# Side-chain recognition of a nuclear transport factor 2-like protein

The target was a nuclear transport factor 2-like protein from Comatulida.

Target sequence: MTAANPDPSQLLAQQFTGYFYEKFQSNREQLAPLFEETSTMTFEGACFKGREQIMAKLMSLPMNMQRILSTADCQALDNTFFIVFIVGQVKSDDDHPHGFAETFLLKNVNGQISIMNSFFRLILHNV

Starting minibinder: SLSSEQRRRMERLLSQFEGALRNFENEKKYYEENGPEDEKDYEAVKDQIEFRKGLIDLIKERLAQ

A model of the two together, with the target as the first chain:
């Protein structure tokens, strides 16, 4: 087995996920510019469309909710669109950490990054 | 040990982020000289600069290998 060289999309994914999770925890409203009017988020099966609905949902989540571990995979679909798949753990308050999976479809236009689609699911041991 | 194609994609991404960084730095300078209408706009542009600088540094580090 030869070690794989990191693809440029992996560097973008690393930087994006670091930015996203840090702002989600520390200054969540700063995520709003990442979403477009046509952006869609599916959160635990519920659909939210557009910046207003998406941000309302994100702001409704516990303020002490944080992602403490994550691993990201990324594939460039073309020069503009990237799929990021993340698995990790989230924790809030005194609860045990829970697994989660999250997917983003990112659009990069001349260094401007937006989230076109996202999916978030908690991963429960008994499921 | 980047392939030729990987290097070209790295350089393209670098160019895009460097261009975006220049635009955000100009916007930040404008706010510093004229005042932002909303302080959130100034904070947002500083965040955008930091994000771009981080990726630019990672790409430059990789290209230097």
């Amino acid at each position: 087995m030869t070690a794989a060289n990191p693809d440029p999309s992996q560097l973008l994914a690393q930087q994006f996920t670091g930015y996203f999770y840090e702002k989600f925890q520390s200054n969540r409203e700063q995520l709003a510019p990442l979403f477009e009017e046509t952006s869609t988020m599916t959160f635990e099966g519920a659909c939210f469309k557009g910046r207003e609905q998406i941000m309302a949902k994100l702001m409704s989540l516990p303020m002490n909710m944080q992602r403490i571990l994550s691993t990201a995979d990324c594939q460039a679909l073309d020069n503009t669109f990237f799929i990021v798949f993340i698995v990790g753990q989230v924790k809030s308050d005194d609860d045990h950490p829970h697994g989660f999976a999250e997917t983003f479809l990112l659009k990069n236009v001349n260094g401007q990054i937006s989230i076109m689609n996202s999916f978030f699911r908690l991963i429960l041991h008994n499921v | 040990s980047l392939s030729s194609e990987q290097r070209r994609r790295m350089e393209r991404l670098l160019s895009q982020f460097e261009g975006a960084l220049r635009n955000f730095e100009n916007e930040k300078k404008y706010y510093e000289e004229n005042g932002p209408e909303d302080e959130k706009d100034y904070e947002a542009v500083k965040d955008q600069i930091e994000f771009r600088k981080g990726l630019i540094d990672l790409i430059k580090e990789r290209l230097a290998q």

Every structure and every effect on binding described here was computed, not measured.

## The target's first helix and its surroundings

Changing binder Ala20 to Thr and Leu55 to Ser was predicted to hurt binding severely. Ala20, in helix 1, had rested against target Gly111, and Leu55, in helix 2, against target Leu11, Leu12 and Gln15. The mutant could not be placed reliably on the target. Small, polar serine probably covered the leucines poorly, although threonine's bulk may also have interfered.

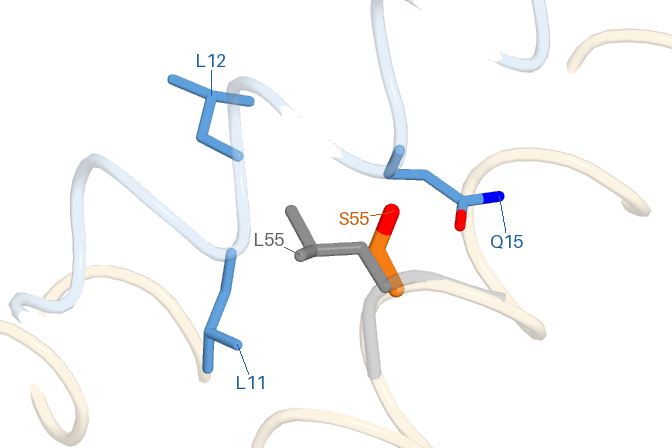
Leu55 to Ser beside target Leu11, Leu12 and Gln15, with the old side chain gray, the new one orange and target residues blue. In every panel, a dashed line is a polar contact in that particular model; only those that persist from model to model count as bonds in the text.

With Leu13 to Met and Arg62 to Lys, affinity was estimated to be far higher than that of the starting design. In helix 1, Leu13 had only grazed target Pro8, Leu12 and Asn108, whereas flexible methionine packed against Pro8, Leu12 and Phe82. In helix 2, position 62 traded target Pro6 for Leu11. Better nonpolar contact at either site could explain the gain, and this mutant became the current lead.

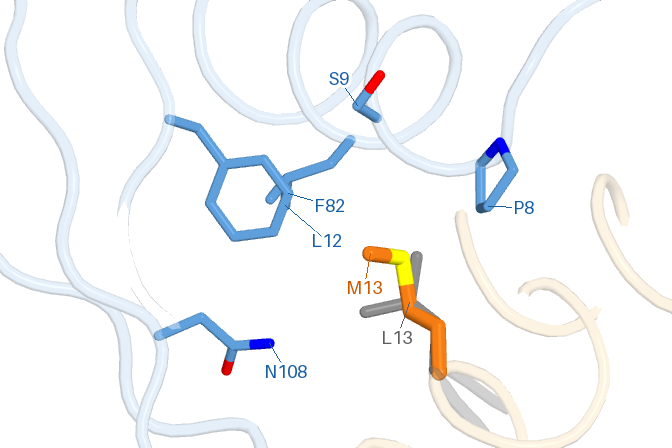
Leu13 to Met among target Pro8, Ser9, Leu12, Phe82 and Asn108.

Modelling Ser1 to Leu, Glu43 to Leu and Phe51 to Leu suggested much poorer binding, with no dependable pose. Binder Ser1, at the chain's tip, had lacked a steady partner, and Glu43, in helix 2, had only brushed target Gln30. Further along that helix, Phe51 had lain against target Gln15, Phe16, Tyr19 and Ile113, making the loss of its ring the likeliest cause.

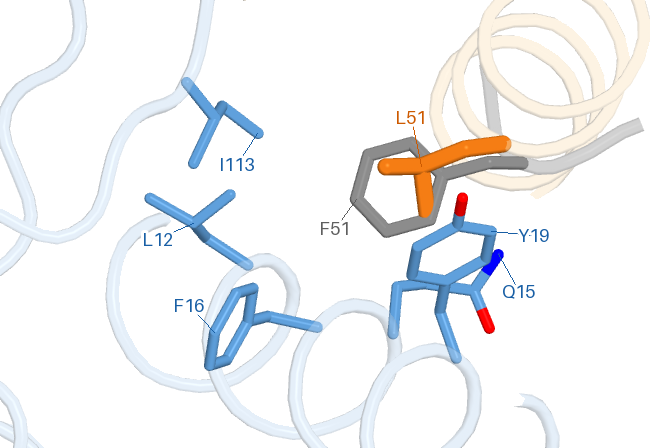
Phe51 to Leu with target Leu12, Gln15, Phe16, Tyr19 and Ile113.

## The polar rim

For predicted binding, Ala44 to Ser was beneficial. This helix 2 position had lightly touched target Gln30 and now also brushed Pro33, while binder Phe17 gained contact with target Asn108. A hydroxyl suits a partly exposed edge, but these faint changes did not fully explain the gain. The mutant became the current lead.

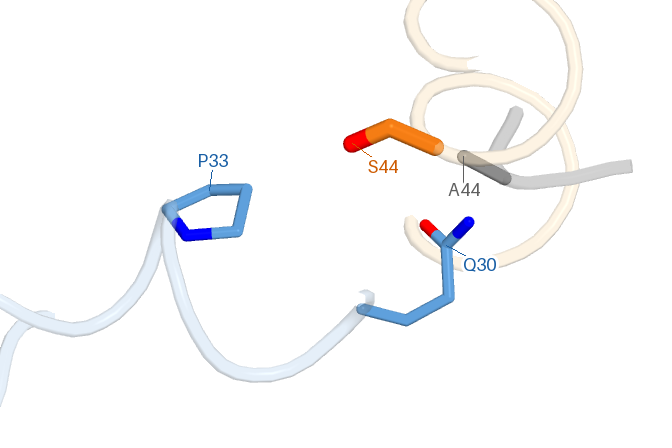
Ala44 to Ser near target Gln30 and Pro33.

The combination of Arg9 to Ile and Lys40 to Glu was predicted to hurt binding badly. Binder Arg9, in helix 1, had formed a salt bridge with target Asp7 and packed against Pro8; Lys40, in helix 2, had paired with target Glu29. No convincing complex emerged, plausibly because both positive charges were gone and one had turned negative beside an acid.

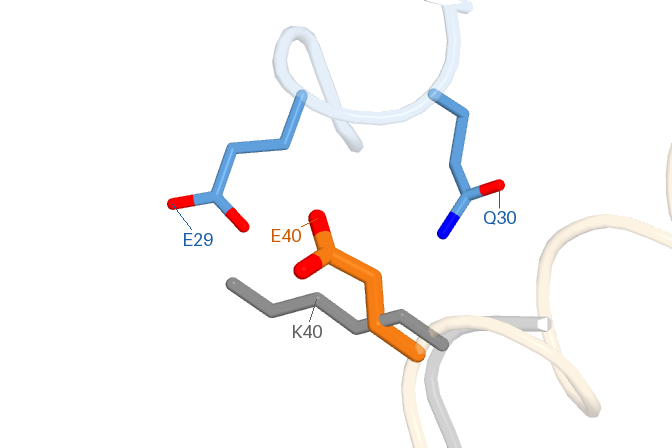
Lys40 to Glu near target Glu29 and Gln30.

## The aromatic patch and the Gly111 turn

The affinity of the mutant carrying Phe17 to His and Phe51 to Ile was estimated to be far below that of the current lead. Binder Phe17, in helix 1, had covered target Asn108, Gly111 and Ile113, while Phe51 had covered Gln15, Phe16 and Tyr19. The pose became uncertain. Histidine is more polar and isoleucine lacks a flat face, so either could have disrupted the packing.

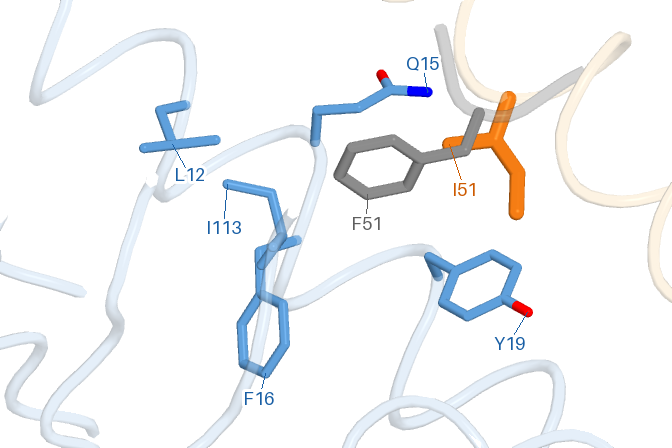
Phe51 to Ile, overlaid on the earlier pose with target Leu12, Gln15, Phe16, Tyr19 and Ile113.

Calculations on Gln16 to Thr, Asp47 to Gly and Phe51 to His suggested much weaker binding. In helix 1, binder Gln16 had hydrogen-bonded to target Asn108; in helix 2, Asp47 had formed a salt bridge with target Lys23. The binder adopted a different pose, in which none of the three new residues held a steady contact. Glycine may also have loosened helix 2.

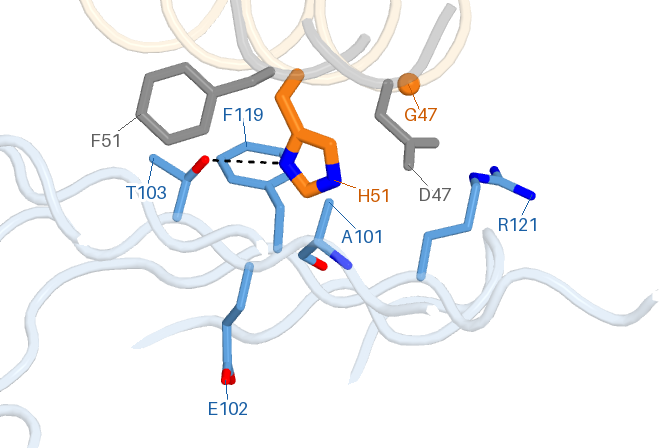
Phe51 to His and Asp47 to Gly, with the earlier binder overlaid on the new pose near target Ala101, Glu102, Thr103, Phe119 and Arg121.

In the model, Phe51 to Gln with Ile59 to Met was harmful to binding. The binder again moved: Gln51 merely skimmed target Thr38 and Met116, and position 59 of helix 2, formerly just touching target Leu11, packed against Ile83. A polar amide was probably a poor substitute for the ring at the original site.

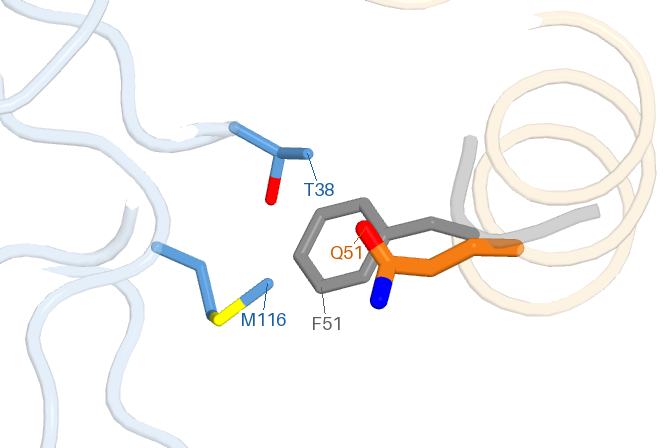
Phe51 to Gln, with the earlier binder overlaid on the new pose near target Thr38 and Met116.

Changing Arg52 to His and Leu55 to Asn was predicted to hurt binding greatly, and left no trustworthy pose. Binder Arg52, in helix 2, had hydrogen-bonded to the backbone of target Gly111. Histidine may have fallen short of it, while asparagine offered a polar group to the target leucines that Leu55 had covered.

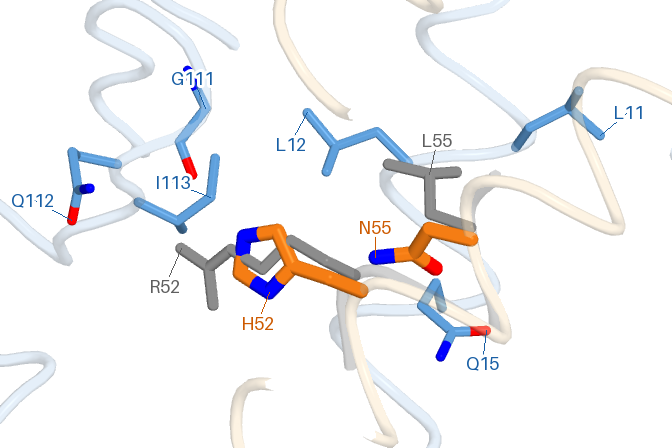
Leu55 to Asn and Arg52 to His, overlaid on the earlier pose with target Leu11, Leu12, Gln15, Gly111, Gln112 and Ile113.

With Gln16 to Glu, Asp47 to Val and Arg52 to Ser, estimated affinity was higher than that of the current lead. Binder Glu16 kept the hydrogen bond to target Asn108 and added one to the Gly111 backbone, which Ser52 only grazed. Val47 gave up the salt bridge to target Lys23 but packed against Tyr19, Pro33 and Leu34, a surface suited to a nonpolar side chain.

Binder Phe24 and Gln48 also gained packing on target Gly111 and Gln112, respectively. These gains apparently outweighed several lost helix 1 contacts and the approach of binder Lys40 to the like-charged target Arg51. All three replacements were carried forward.

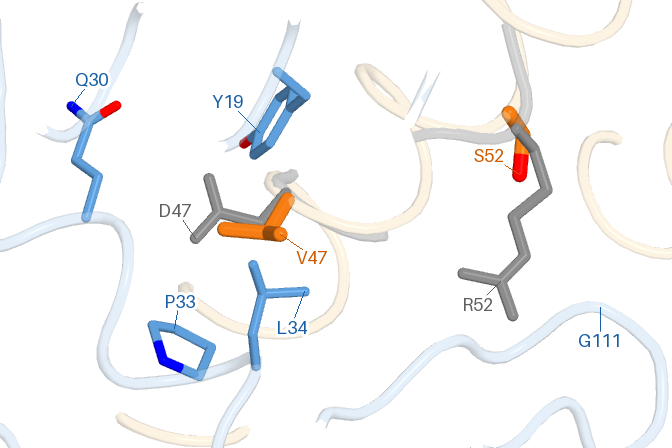
Asp47 to Val and Arg52 to Ser, with the earlier binder overlaid on the new pose near target Tyr19, Gln30, Pro33, Leu34 and Gly111.

Modelling Phe51 to Trp with Leu55 to Val suggested far poorer binding. Tryptophan kept most of the ring's partners but lost target Tyr19 and the backbone hydrogen bond to Gln15. The shorter valine retained only Gln15, losing target Leu11 and Leu12. Binder Glu16 and Phe17 also lost contacts, hinting that the misfit spread to helix 1.

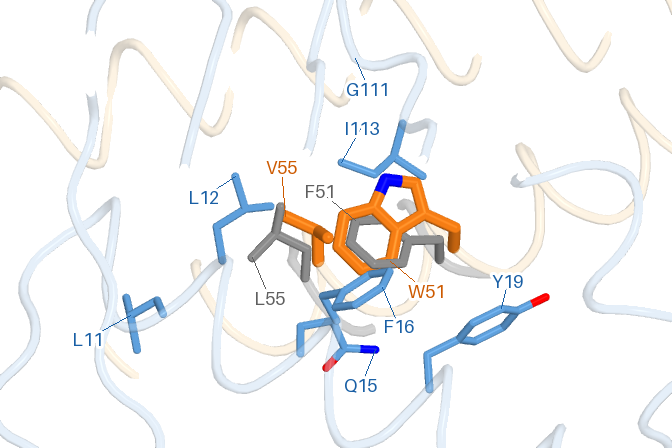
Phe51 to Trp and Leu55 to Val with target Leu11, Leu12, Gln15, Phe16, Tyr19, Gly111 and Ile113.

For predicted binding, Phe24 to Arg, Ser52 to Leu and Leu58 to Ile were together very harmful. In helix 1, Arg24 exchanged packing on target Gly111 and Gln112 for a hydrogen bond to the Asn110 backbone. In helix 2, Leu52 still only grazed Gly111, and Ile58 added target Leu11 to Gln14 and Gln15. The cost may have lain in helix 1, where binder Met13, Glu16 and Phe17 all lost contacts too.

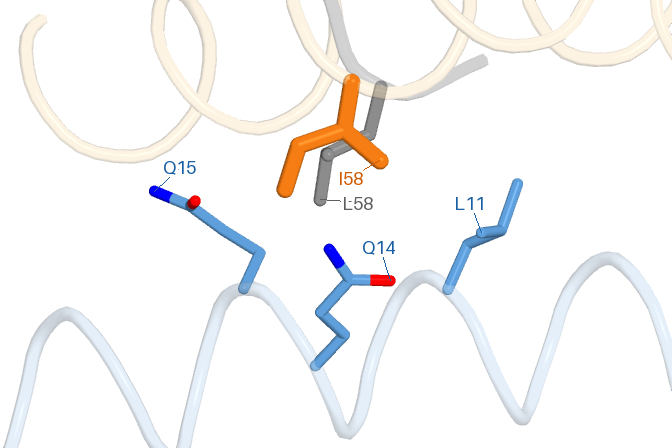
Leu58 to Ile beside target Leu11, Gln14 and Gln15.

## The face of binder helix 1 and its helix 2 neighbors

The change of Met13 to Tyr and Glu16 to Asp was predicted to be neutral for binding. Tyrosine kept target Pro8 but lost Leu12, the shorter aspartate made neither of glutamate's hydrogen bonds, and binder Ala20 left target Gly111. These contacts may have contributed little, and the current lead was retained.

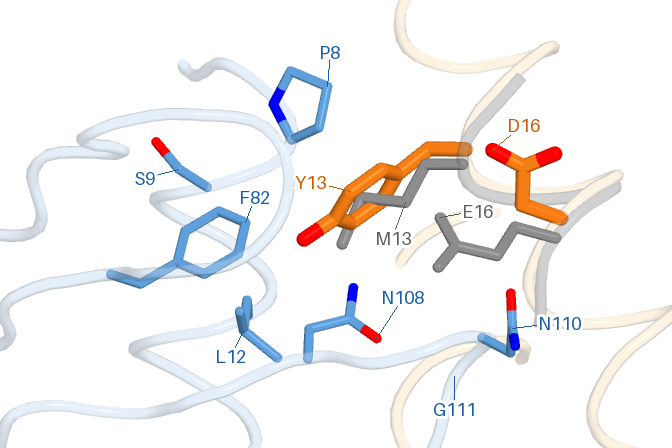
Met13 to Tyr and Glu16 to Asp with target Pro8, Ser9, Leu12, Phe82, Asn108, Asn110 and Gly111.

The mutant with Ala20 to Asp, Ser44 to Thr and Leu55 to His had an estimated affinity well below that of the current lead, and no settled pose. Binder Ser44 had been only marginally involved. Likelier causes were a charge pressed against target Gly111 and a polar ring facing Leu11 and Leu12.

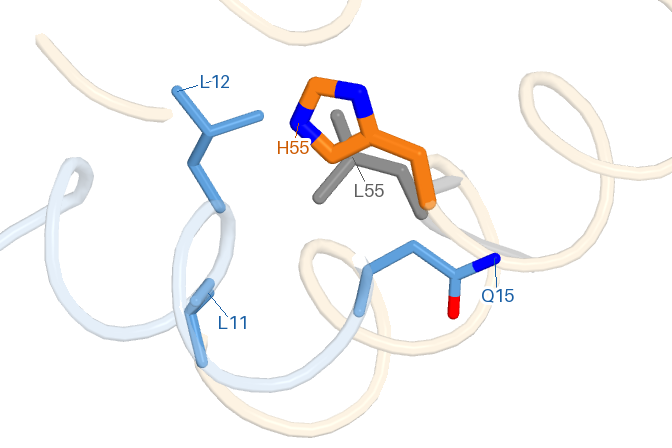
Leu55 to His, overlaid on the earlier pose with target Leu11, Leu12 and Gln15.

Calculations on Phe17 to Leu, Ala20 to Leu and Glu50 to Ala suggested much poorer binding, without a reliable complex. Binder Glu50, in helix 2, had hydrogen-bonded to target Tyr19 and paired with Lys23, which alanine could not do. The leucines removed a ring from target Gly111 and Ile113 and added bulk beside Gly111, so any of the three could have mattered.

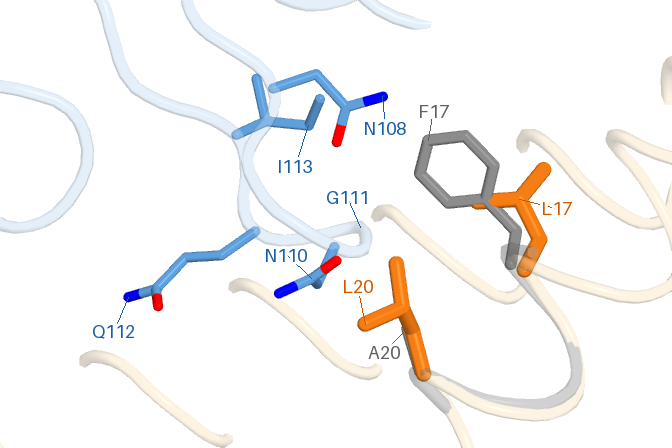
Ala20 to Leu and Phe17 to Leu, overlaid on the earlier pose with target Asn108, Asn110, Gly111, Gln112 and Ile113.

For modelled binding, Phe51 to Trp with Leu58 to Gln was harmful. Tryptophan kept target Tyr19 this time but lost Gln15, and Gln58 lost target Gln14. Binder Leu55, although unchanged, came away from target Leu11 and Leu12, and Met13 from Leu12. Both tryptophan mutants thus lost the leucine packing at position 55, perhaps because the larger ring disturbed the seating of helix 2.

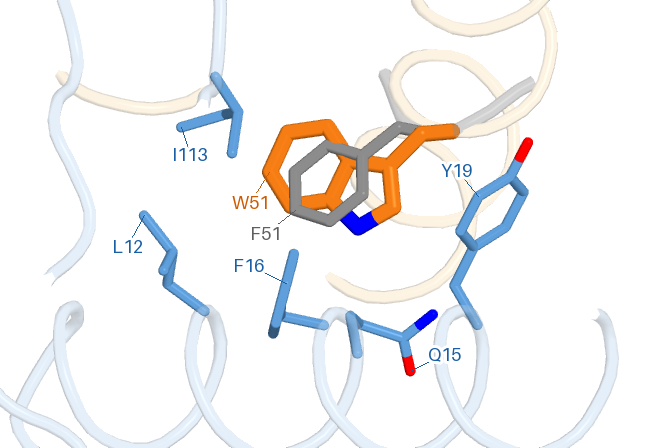
Phe51 to Trp among target Leu12, Gln15, Phe16, Tyr19 and Ile113.

Changing Met10 to Ala and Ala20 to Gly, both in helix 1, was predicted to help binding. Ala10 kept target Pro8 but lost Leu11, and Gly20 only brushed target Asn110. Binder Gln6 now reached Pro8, and Glu16 packed against Asn110 and bonded to its backbone, although Met13 lost target Leu12 and Glu50 its hydrogen bond to Tyr19. Smaller side chains may have let the helix settle more favorably. This mutant became the current lead.

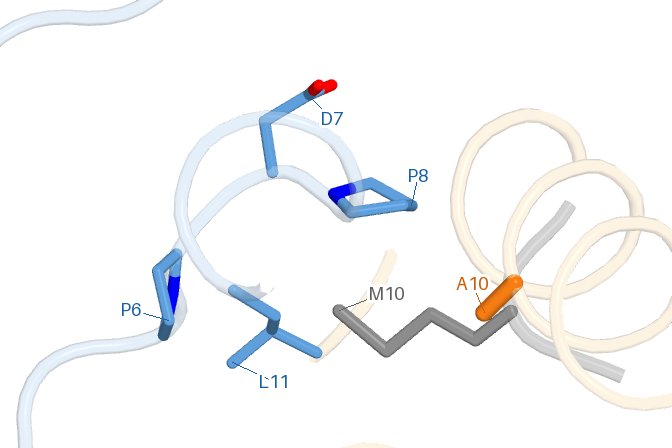
Met10 to Ala near target Pro6, Asp7, Pro8 and Leu11.

The Glu16 to Gln mutant's affinity was estimated to be close to that of the current lead, which was kept. Glutamine preserved the hydrogen bond to target Asn108 but lost the Asn110 contacts. Neither those contacts nor the negative charge appeared essential.

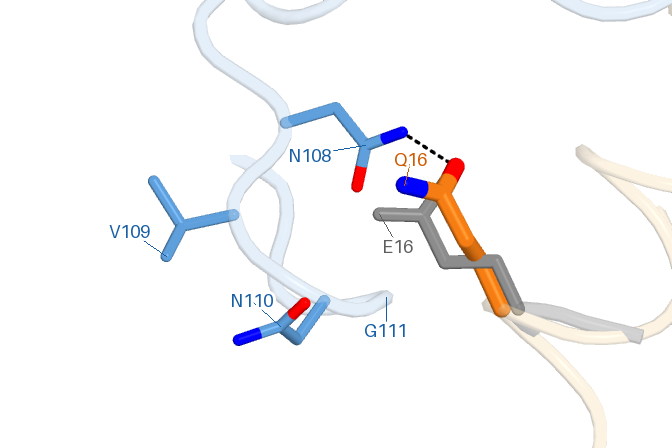
Glu16 to Gln beside target Asn108, Val109, Asn110 and Gly111.

Modelling Phe51 to His alone suggested far poorer binding, with no credible pose. Phenylalanine had nestled among target Leu12, Gln15, Phe16, Tyr19 and Ile113. This replacement isolated the position's importance and implied that a smaller, polar ring could not satisfy the largely hydrophobic patch.

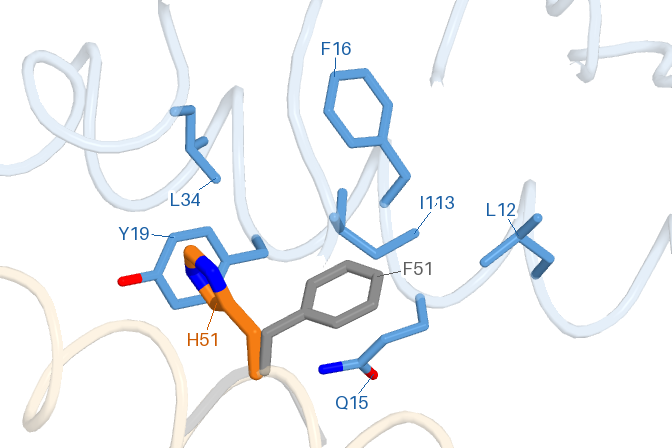
Phe51 to His, overlaid on the earlier pose with target Leu12, Gln15, Phe16, Tyr19, Leu34 and Ile113.

## The interface as a whole

The best design was the lead that acquired Ala10 and Gly20, and it also carried Met13, Glu16, Ser44, Val47, Ser52 and Lys62. It had a confidently modelled interface and was predicted to bind far better than the starting design.

Final sequence: SLSSEQRRRAERMLSEFEGGLRNFENEKKYYEENGPEDEKDYESVKVQIEFSKGLIDLIKEKLAQ

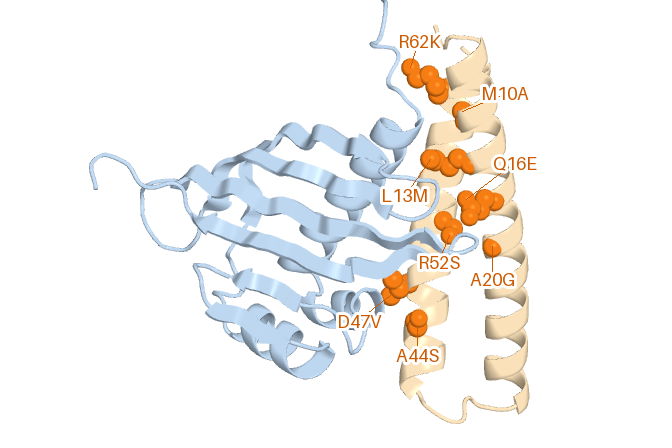
The final complex, with the target pale blue, the binder pale orange and side chains that differ from the start as orange spheres.

Above all, the predictions favored phenylalanine at binder position 51, against target Leu12, Phe16, Tyr19 and Ile113, and leucine at 55, against target Leu11 and Leu12. Every mutant altering either fared worse, although only Phe51 to His was tested alone.

On evidence from combined replacements, they also favored binder Phe17 and Phe24 over the target's Gly111 turn, very little bulk at position 20, and nonpolar Val47 beside target Tyr19, Pro33 and Leu34. Binder Arg9 and Glu50 supplied complementary charges for target Asp7 and Lys23. At the rim, Ser44 was preferred to alanine, while position 16 accepted glutamate or glutamine. The features to avoid were polar or differently sized side chains at 51 and 55, loss of the helix 1 rings, and bulk or charge at position 20.